# Substitutions in a minibinder against a Rhizobium phage tail assembly protein

The target is a phage tail assembly protein from Rhizobium, or possibly one domain of it.

Target sequence: MTRFDLDFPDLEPEHSGTAADDRDLPDRPFEPALTIAVDPKAGARSHTLLVPLKVNGKWLRQITLRLPSQGQIDDYVNNENASRRLLLAELAGVDPLIIKALRWPDSEAVHQIFHDIVPQFISEG

Starting binder sequence: SELLRLFRRLFRRQYRKFVKNFLREARERLGLKSKREFKREFRRRFRPWLESFLRYFYYSHIQ

Folding the sequences together gives this model.
């Protein structure tokens, strides 16, 4: 399994049946799966744009970055194609081209928020 | 120096990502004009980056 699950049982023990069954695996039909919800606004940081952008006919006046989850940090570390720009856009919930279109003072402010909410090894490298 | 060598081998992708990002910033934003300035800025940035990554690695993988 991955390096993150030290006592994780290897869920691929003898998986000949898995290949034959495709994805229709039985599980605990009456037991609820683990449900995790977060308040998307808790801890979020926002910047009001000095120069609003018009995106697909609608004005964008504020960029809000959400705090990254552990899983998002792991994905950045483990994905060769991950980049700070893509992670920033993901945390902001906007297309990366929107970040590229920001005027510099707005871009600087957004990147400062990013720096403040991600681990230093991401913001500095 | 031996520990740095080992780190580079074990975490080659992360080290390369740091170097790539540093060189981009040095070229585009920092205006560093000499080899001495590049080396100084690289050293200044590298240790905090390394410490941050090792903390992440420790908390993510040590049980």
């Amino acid at each position: 399994m991955t390096r993150f699950d030290l006592d994780f049982p290897d869920l691929e023990p003898e998986h000949s049946g898995t290949a034959a069954d495709d994805r229709d695996l039985p599980d605990r039909p009456f037991e609820p799966a683990l449900t995790i919800a977060v308040d998307p606004k808790a801890g979020a940081r926002s910047h009001t744009l000095l120069v609003p952008l018009k995106v697909n006919g609608k004005w964008l006046r504020q960029i809000t970055l959400r705090l990254p989850s552990q899983g998002q940090i792991d994905d950045y570390v483990n994905n060769e194609n991950a980049s700070r720009r893509l992670l920033l856009a993901e945390l902001a919930g906007v297309d990366p081209l929107i970040i590229k279109a920001l005027r510099w003072p707005d871009s600087e402010a957004v990147h400062q928020i990013f720096h403040d909410i991600v681990p230093q090894f991401i913001s500095e490298g | 120096s031996e520990l740095l060598r080992l780190f580079r081998r074990l975490f080659r992708r992360q080290y390369r990502k740091f170097v790539k990002n540093f060189l981009r910033e040095a070229r585009e934003r920092l205006g560093l004009k000499s080899k001495r300035e590049f080396k100084r800025e690289f050293r200044r940035r590298f240790r905090p980056w390394l410490e941050s990554f090792l903390r992440y690695f420790y908390y993510s993988h040590i049980q």

All structures and binding effects described here are predicted by computation rather than measured at the bench.

## Trial 1: S52→Q

S52, on the binder's second helix, rests against the target's Q120 and F121 and hydrogen-bonds to the backbone of both. S52→Q likely makes a looser binder than the starting design.

The variant cannot be placed reliably on the target, so we have no new contacts to read. Serine holds its hydroxyl close to the helix, and the longer glutamine probably overshoots a backbone that lies so near. The starting sequence remains the working design.

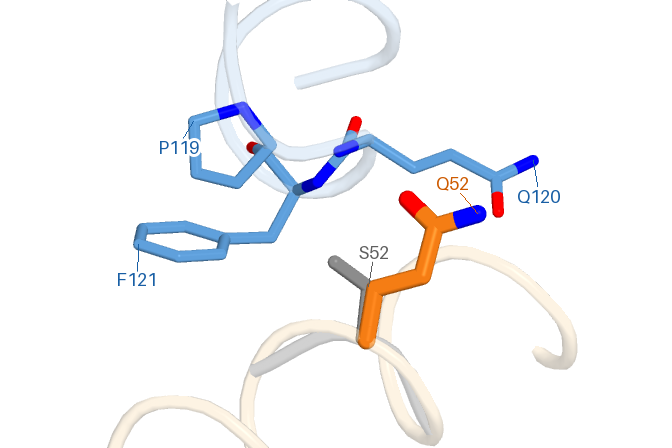
S52→Q laid onto the earlier design's pose near target P119, Q120 and F121, with the old side chain gray, the new one orange and the target's residues blue. Only one of the repeated predictions is pictured each time, with dashes for its possible hydrogen bonds; the discussion ignores those that don't recur across predictions.

## Trial 2: H61→Y

H61, near the end of the binder's second helix, has no consistent partner on the target. Given H61→Y, the model would expect greatly improved binding.

The tyrosine hydrogen-bonds to target N78, and the binder resettles. On its first helix, L10 now meets target V77, Q14 meets F121, and K17 leaves Y76 to bond with the backbone of A82, while binder N21 loses its packing against R84. Tyrosine's longer reach may favor this seating, though the new bond and the rearrangement cannot be weighed separately. Y61 enters the working design.

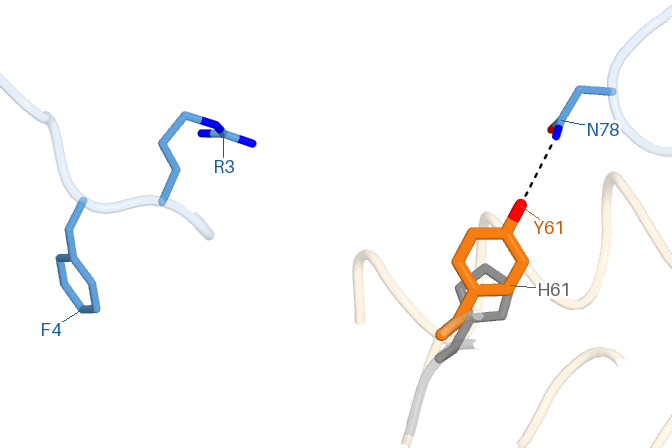
H61→Y, shown with target R3, F4 and N78.

## Trial 3: W49→Y

The binder's W49, on the second helix, lies against target F121 and E124 and hydrogen-bonds to the F121 backbone. W49→Y leaves the predicted hold on the target much looser than the working design's.

Y49 touches target F121 and G125 but lacks the backbone bond. The binder also shifts, giving up the recently acquired contacts of L10, Q14 and K17. Tyrosine carries a polar hydroxyl at the tip of its ring, which may be awkward to accommodate here. W49 stays.

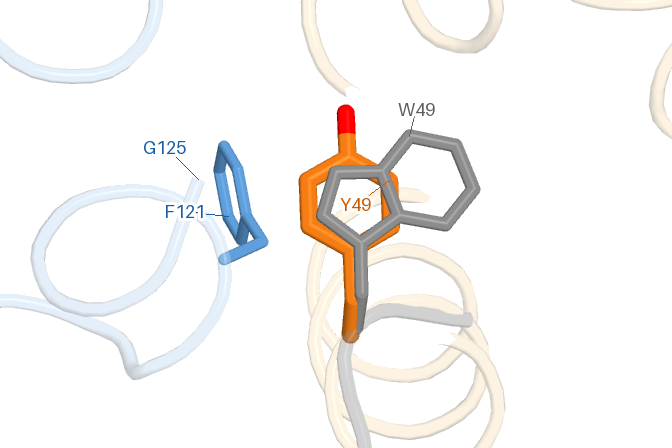
W49→Y near target F121 and G125, with the old binder laid onto the new pose.

## Trial 4: F18→N

F18, on the binder's first helix, only grazes target E124 and G125. F18→N may render the binder less potent at binding the target than the working design.

N18 sits against target G125, and binder K17 picks up contacts with Y76 and N79, so the interface does not explain the decline. Perhaps the phenylalanine supports the binder's own fold, a job poorly suited to a small polar residue that is also a weak helix former. F18 is retained.

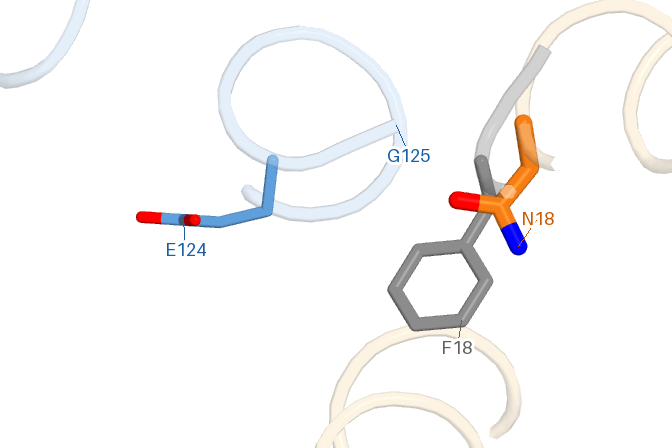
F18→N, shown with target E124 and G125.

## Trial 5: W49→F

This substitution again replaces the binder tryptophan that contacts target F121 and E124 and bonds to the F121 backbone. With W49→F, predicted binding holds about steady.

In a shifted pose, F49 still lies against target F121, although it has no side-chain group to make the hydrogen bond. That bond therefore looks dispensable. Since phenylalanine and tyrosine differ only by a hydroxyl, that group becomes the likely cause of the loss in trial 3. The working design keeps W49.

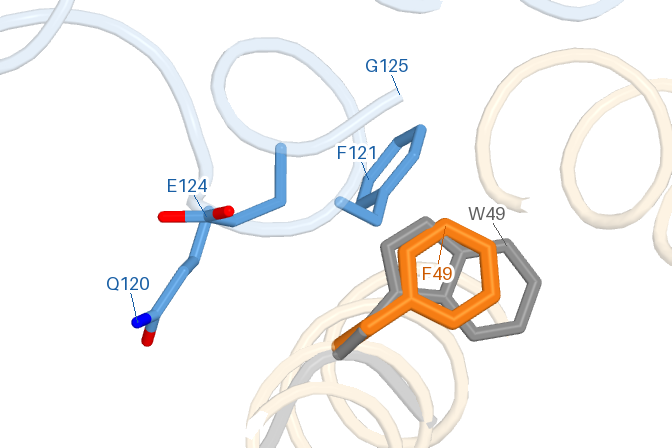
W49→F, shown with target Q120, F121, E124 and G125.

## Trial 6: Y56→L

Y56, on the binder's second helix, nestles against target I73, V77 and F121 while hydrogen-bonding to D74. The binder bearing Y56→L is predicted to stick far worse than the working design.

No dependable bound arrangement emerges. Leucine is hydrophobic but shorter, with neither a flat ring nor a hydroxyl, so it probably cannot cover this nonpolar patch and reach target D74 as tyrosine does. The substitution is dropped.

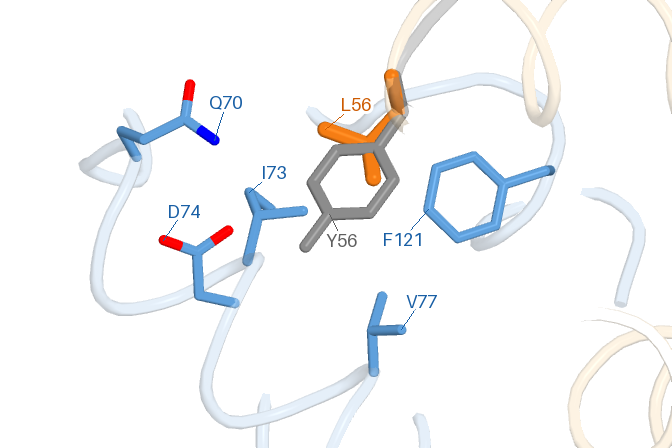
Y56→L laid onto the earlier design's pose, with target Q70, I73, D74, V77 and F121.

## Trial 7: Y56→E

Here glutamate takes the place of the same binder tyrosine, which spans target I73, V77 and F121 and bonds to D74. Y56→E likely makes a much looser binder than the working design.

Again the binder's position is uncertain. Were it to sit as before, a carboxylate would face nonpolar side chains and the like charge of target D74, a plausible penalty on top of losing the ring. Y56 remains.

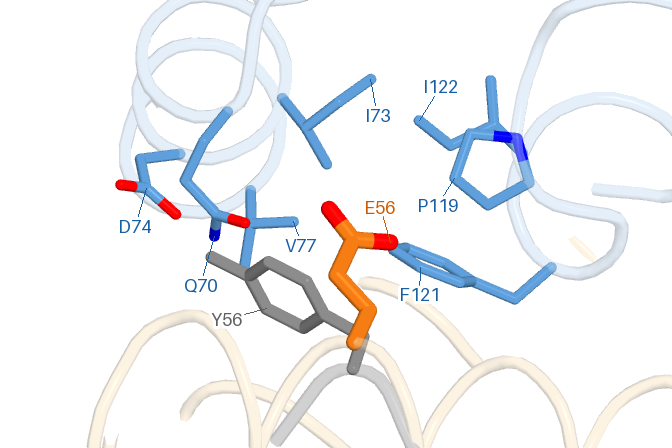
Y56→E laid onto the earlier design's pose, with target Q70, I73, D74, V77, P119, F121 and I122.

## Trial 8: F46→Y

F46 belongs to the binder's second helix and makes no regular contact with the target. Given F46→Y, the model would expect essentially unaltered binding.

The tyrosine just brushes target P9. An added hydroxyl seems to matter little this far out from the main interface, in contrast to binder position 49. The working design is unchanged.

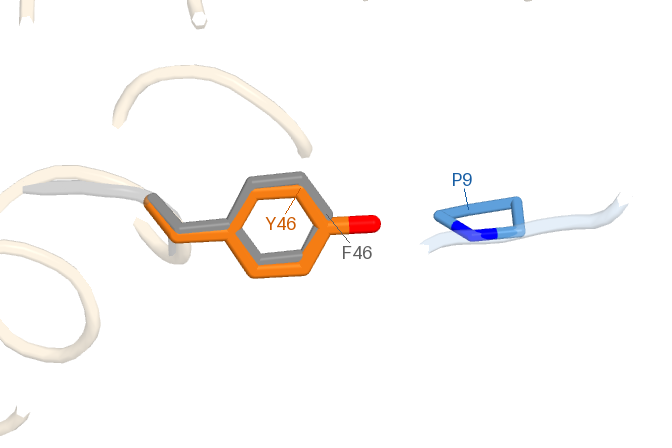
F46→Y near target P9, with the old binder laid onto the new pose.

## Trial 9: S60→N

The binder's S60, a helical turn beyond Y56, hydrogen-bonds to target Q70. S60→N leaves the computed hold on the target about as it was.

N60 bonds to the same target glutamine. Either small polar side chain can apparently serve that flexible partner, and with nothing gained, S60 stays.

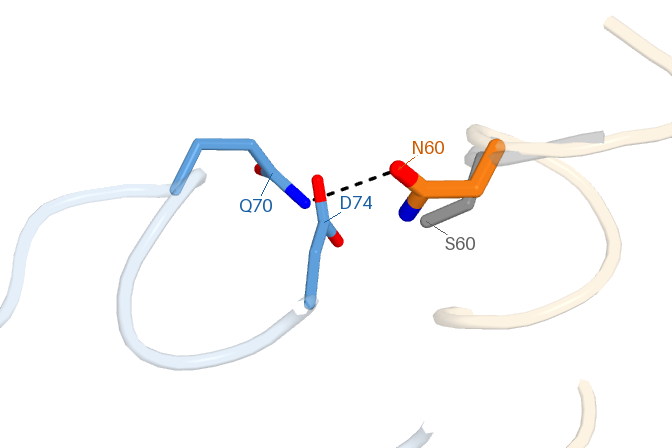
S60→N near target Q70 and D74, with the old binder laid onto the new pose.

## Trial 10: Q14→A

In the working design, Q14 on the binder's first helix leans against target F121. Q14→A may leave the binder about equally potent at binding the target.

Alanine makes no lasting contact, and the pose adjusts. Binder R13 loses its bond to the target's V77 backbone, and K17 trades A82 for Y76 and N79. Either the glutamine contributes little or these new contacts make up for its removal. The substitution is not carried forward.

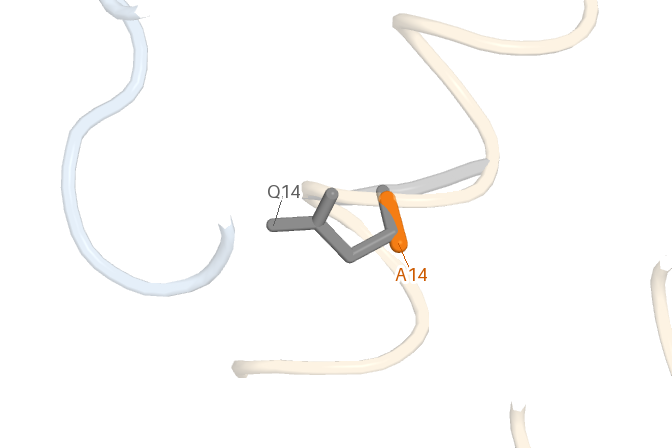
Q14→A with the old binder laid onto the new pose, where no target residue is close enough to be drawn.

## Trial 11: Y61→R

The binder's Y61 hydrogen-bonds to target N78. With Y61→R, predicted binding is greatly worsened.

Arginine finds no stable partner. The binder moves, L10 and Q14 lose target V77 and F121, and K17 and N21 return to Y76 and R84, largely undoing the rearrangement of trial 2. Length and hydrogen-bonding ability alone seem insufficient here, and the rigid ring with its terminal hydroxyl may be what favors the newer seating. Y61 is kept.

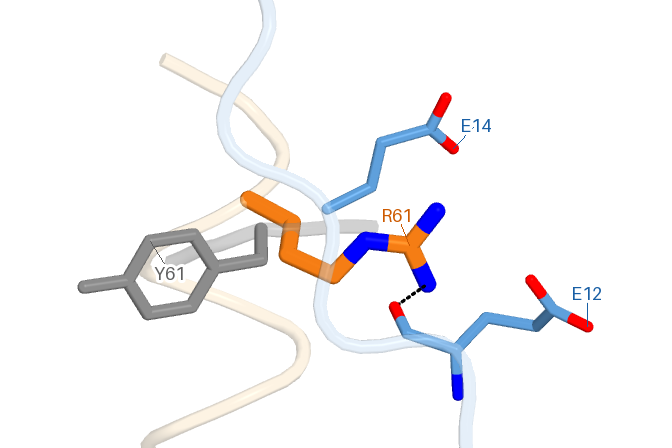
Y61→R near target E12 and E14, with the old binder laid onto the new pose.

## Trial 12: Q14→W

Tryptophan now replaces the binder glutamine that rests on target F121. The binder bearing Q14→W is expected to stick worse than the working design.

W14 does reach more of the target, touching Y76, V77, F121 and I122 and bonding to the V77 backbone. But the pose shifts, and although binder S60 gains a bond to target D74, K17 loses A82 and N21 loses G125. The bulky, rigid indole may win its own contacts at the expense of the fit farther along the helix. Q14 remains in the working design.

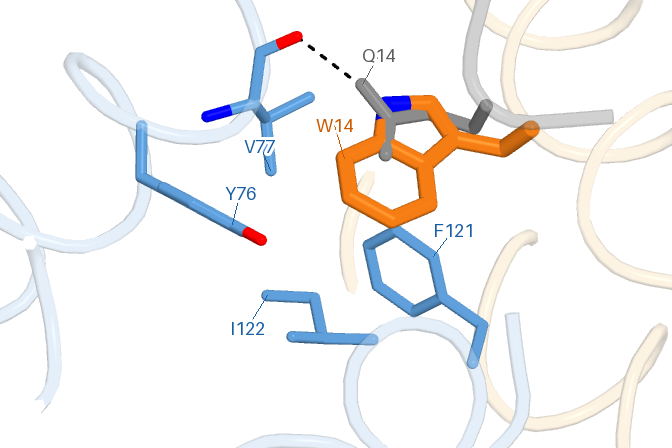
Q14→W, shown with target Y76, V77, F121 and I122.

## Trial 13: Q14→M

Binder Q14, with its contact to target F121, is this time exchanged for methionine. Q14→M likely makes a tighter binder than the working design.

M14 fits against target Y76, V77 and F121, and as the pose adjusts, binder K17 also settles against Y76. Methionine is about as long as glutamine, but nonpolar and pliable. It can plausibly fill a hydrophobic space that alanine leaves empty, without the crowding of tryptophan. M14 joins Y61 in the working design.

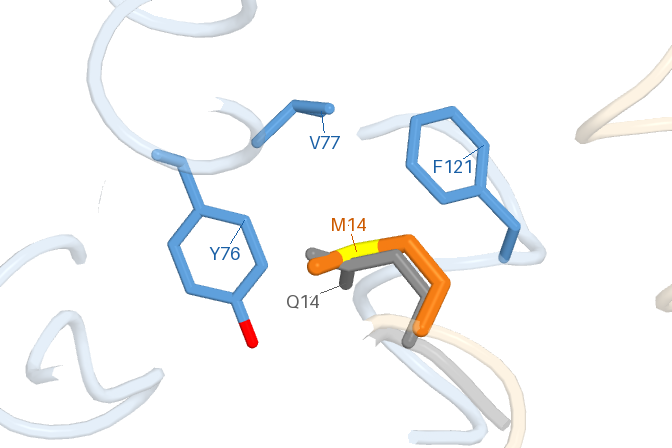
Q14→M, shown with target Y76, V77 and F121.

## Trial 14: P48→D

P48, on the binder's second helix, is only in glancing contact with target Q120. Given P48→D, the model would expect binding to be more or less unaltered.

Aspartate makes the same marginal contact. That two such different residues fare alike suggests the target asks little of this position. P48 stays.

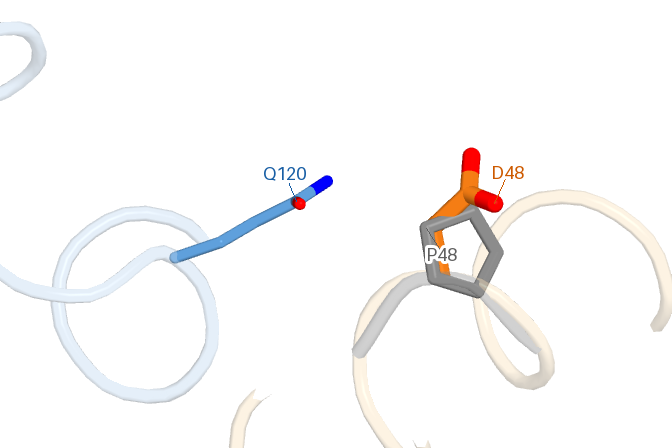
P48→D, shown with target Q120.

## Trial 15: W49→Y

This substitution returns in a binder that now carries M14, where W49 lies against target F121 and bonds to its backbone. W49→Y leaves the modelled hold on the target much looser.

This time tyrosine preserves both interactions with target F121 and also touches E124. However, the binder shifts, its R45 loses a salt bridge to E124, and its K17 loses G125. Tyrosine thus fares poorly with or without the backbone bond, whereas phenylalanine was tolerated, consistent with a hydroxyl that disturbs the seating. W49 is retained.

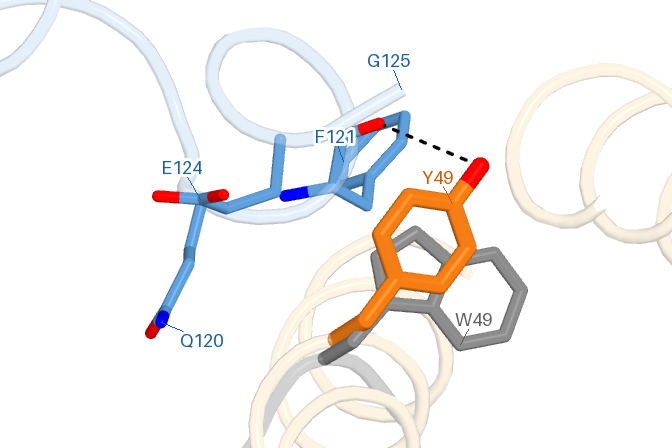
W49→Y, shown with target Q120, F121, E124 and G125.

## Trial 16: M14→Y

The binder's M14 sits against target Y76, V77 and F121. M14→Y may render the binder far less potent at binding the target than the working design.

Tyrosine touches the same target residues, but its neighbors suffer. Binder R13 loses its bond to the N78 backbone, and K17 loses both Y76 and A82. As with tryptophan, a stiff ring seems to interfere with surrounding contacts that methionine permits. M14 stays.

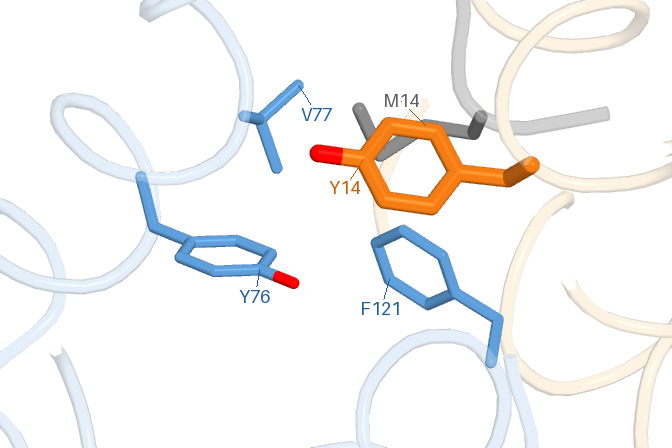
M14→Y, shown with target Y76, V77 and F121.

## Trial 17: Y56→K

Binder Y56 still covers target I73, V77 and F121 and bonds to D74. With Y56→K, predicted binding is sharply worsened.

The variant has no trustworthy placement on the target. Lysine could in principle pair with target D74, but its slender, charged side chain is probably a poor substitute for a ring on this patch. The working design keeps Y56.

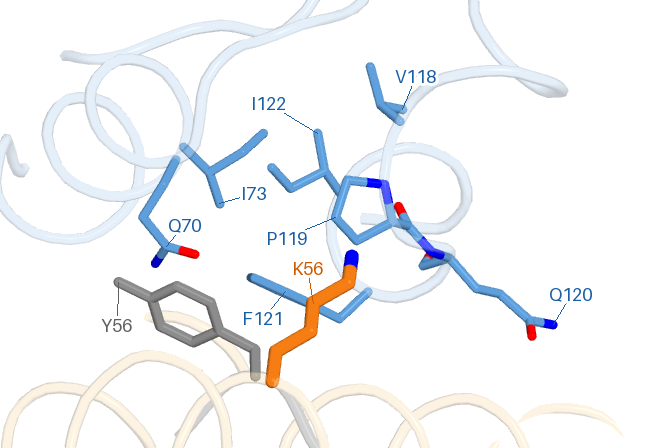
Y56→K laid onto the earlier design's pose, with target Q70, I73, V118, P119, Q120, F121 and I122.

## The final design

The best design overall carries H61→Y and Q14→M. It is predicted to bind far better than the starting sequence, and its interface is modelled with confidence.

Final binder sequence: SELLRLFRRLFRRMYRKFVKNFLREARERLGLKSKREFKREFRRRFRPWLESFLRYFYYSYIQ

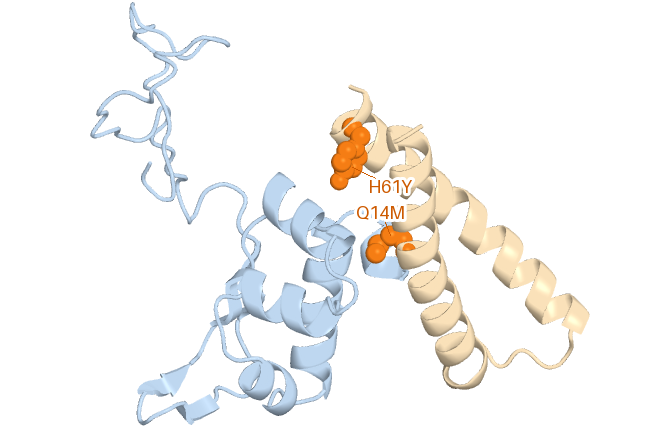
The whole final complex, with the target pale blue, the binder pale orange and the side chains that differ from the start as orange spheres.

## What this target wants from a binder

The predictions favor covering the target's hydrophobic patch of I73, Y76, V77 and F121 from both binder helices. On the second helix, they favor tyrosine at 56, whose ring meets the patch while its hydroxyl can reach target D74. Leucine, glutamate and lysine all fall far short. Position 49 suits tryptophan or phenylalanine against target F121, and position 52 prefers a short serine to glutamine beside the target's backbone. On the first helix, position 14 does best with flexible, nonpolar methionine, flanked by R13 and K17 bonding to the target's backbone.

Tyrosine is also strongly favored at binder position 61. Its bond to target N78 is not among the final model's contacts, so its benefit may lie partly in how it seats the binder. Position 60 accepts serine or asparagine opposite target Q70, and the peripheral positions 46 and 48 tolerate the substitutions tried.

The predictions argue against tyrosine at binder position 49, large rings at 14, arginine at 61 and asparagine at 18. Across these trials, they favor side chains that fit without costing their neighbors contacts over those that simply touch more of the target.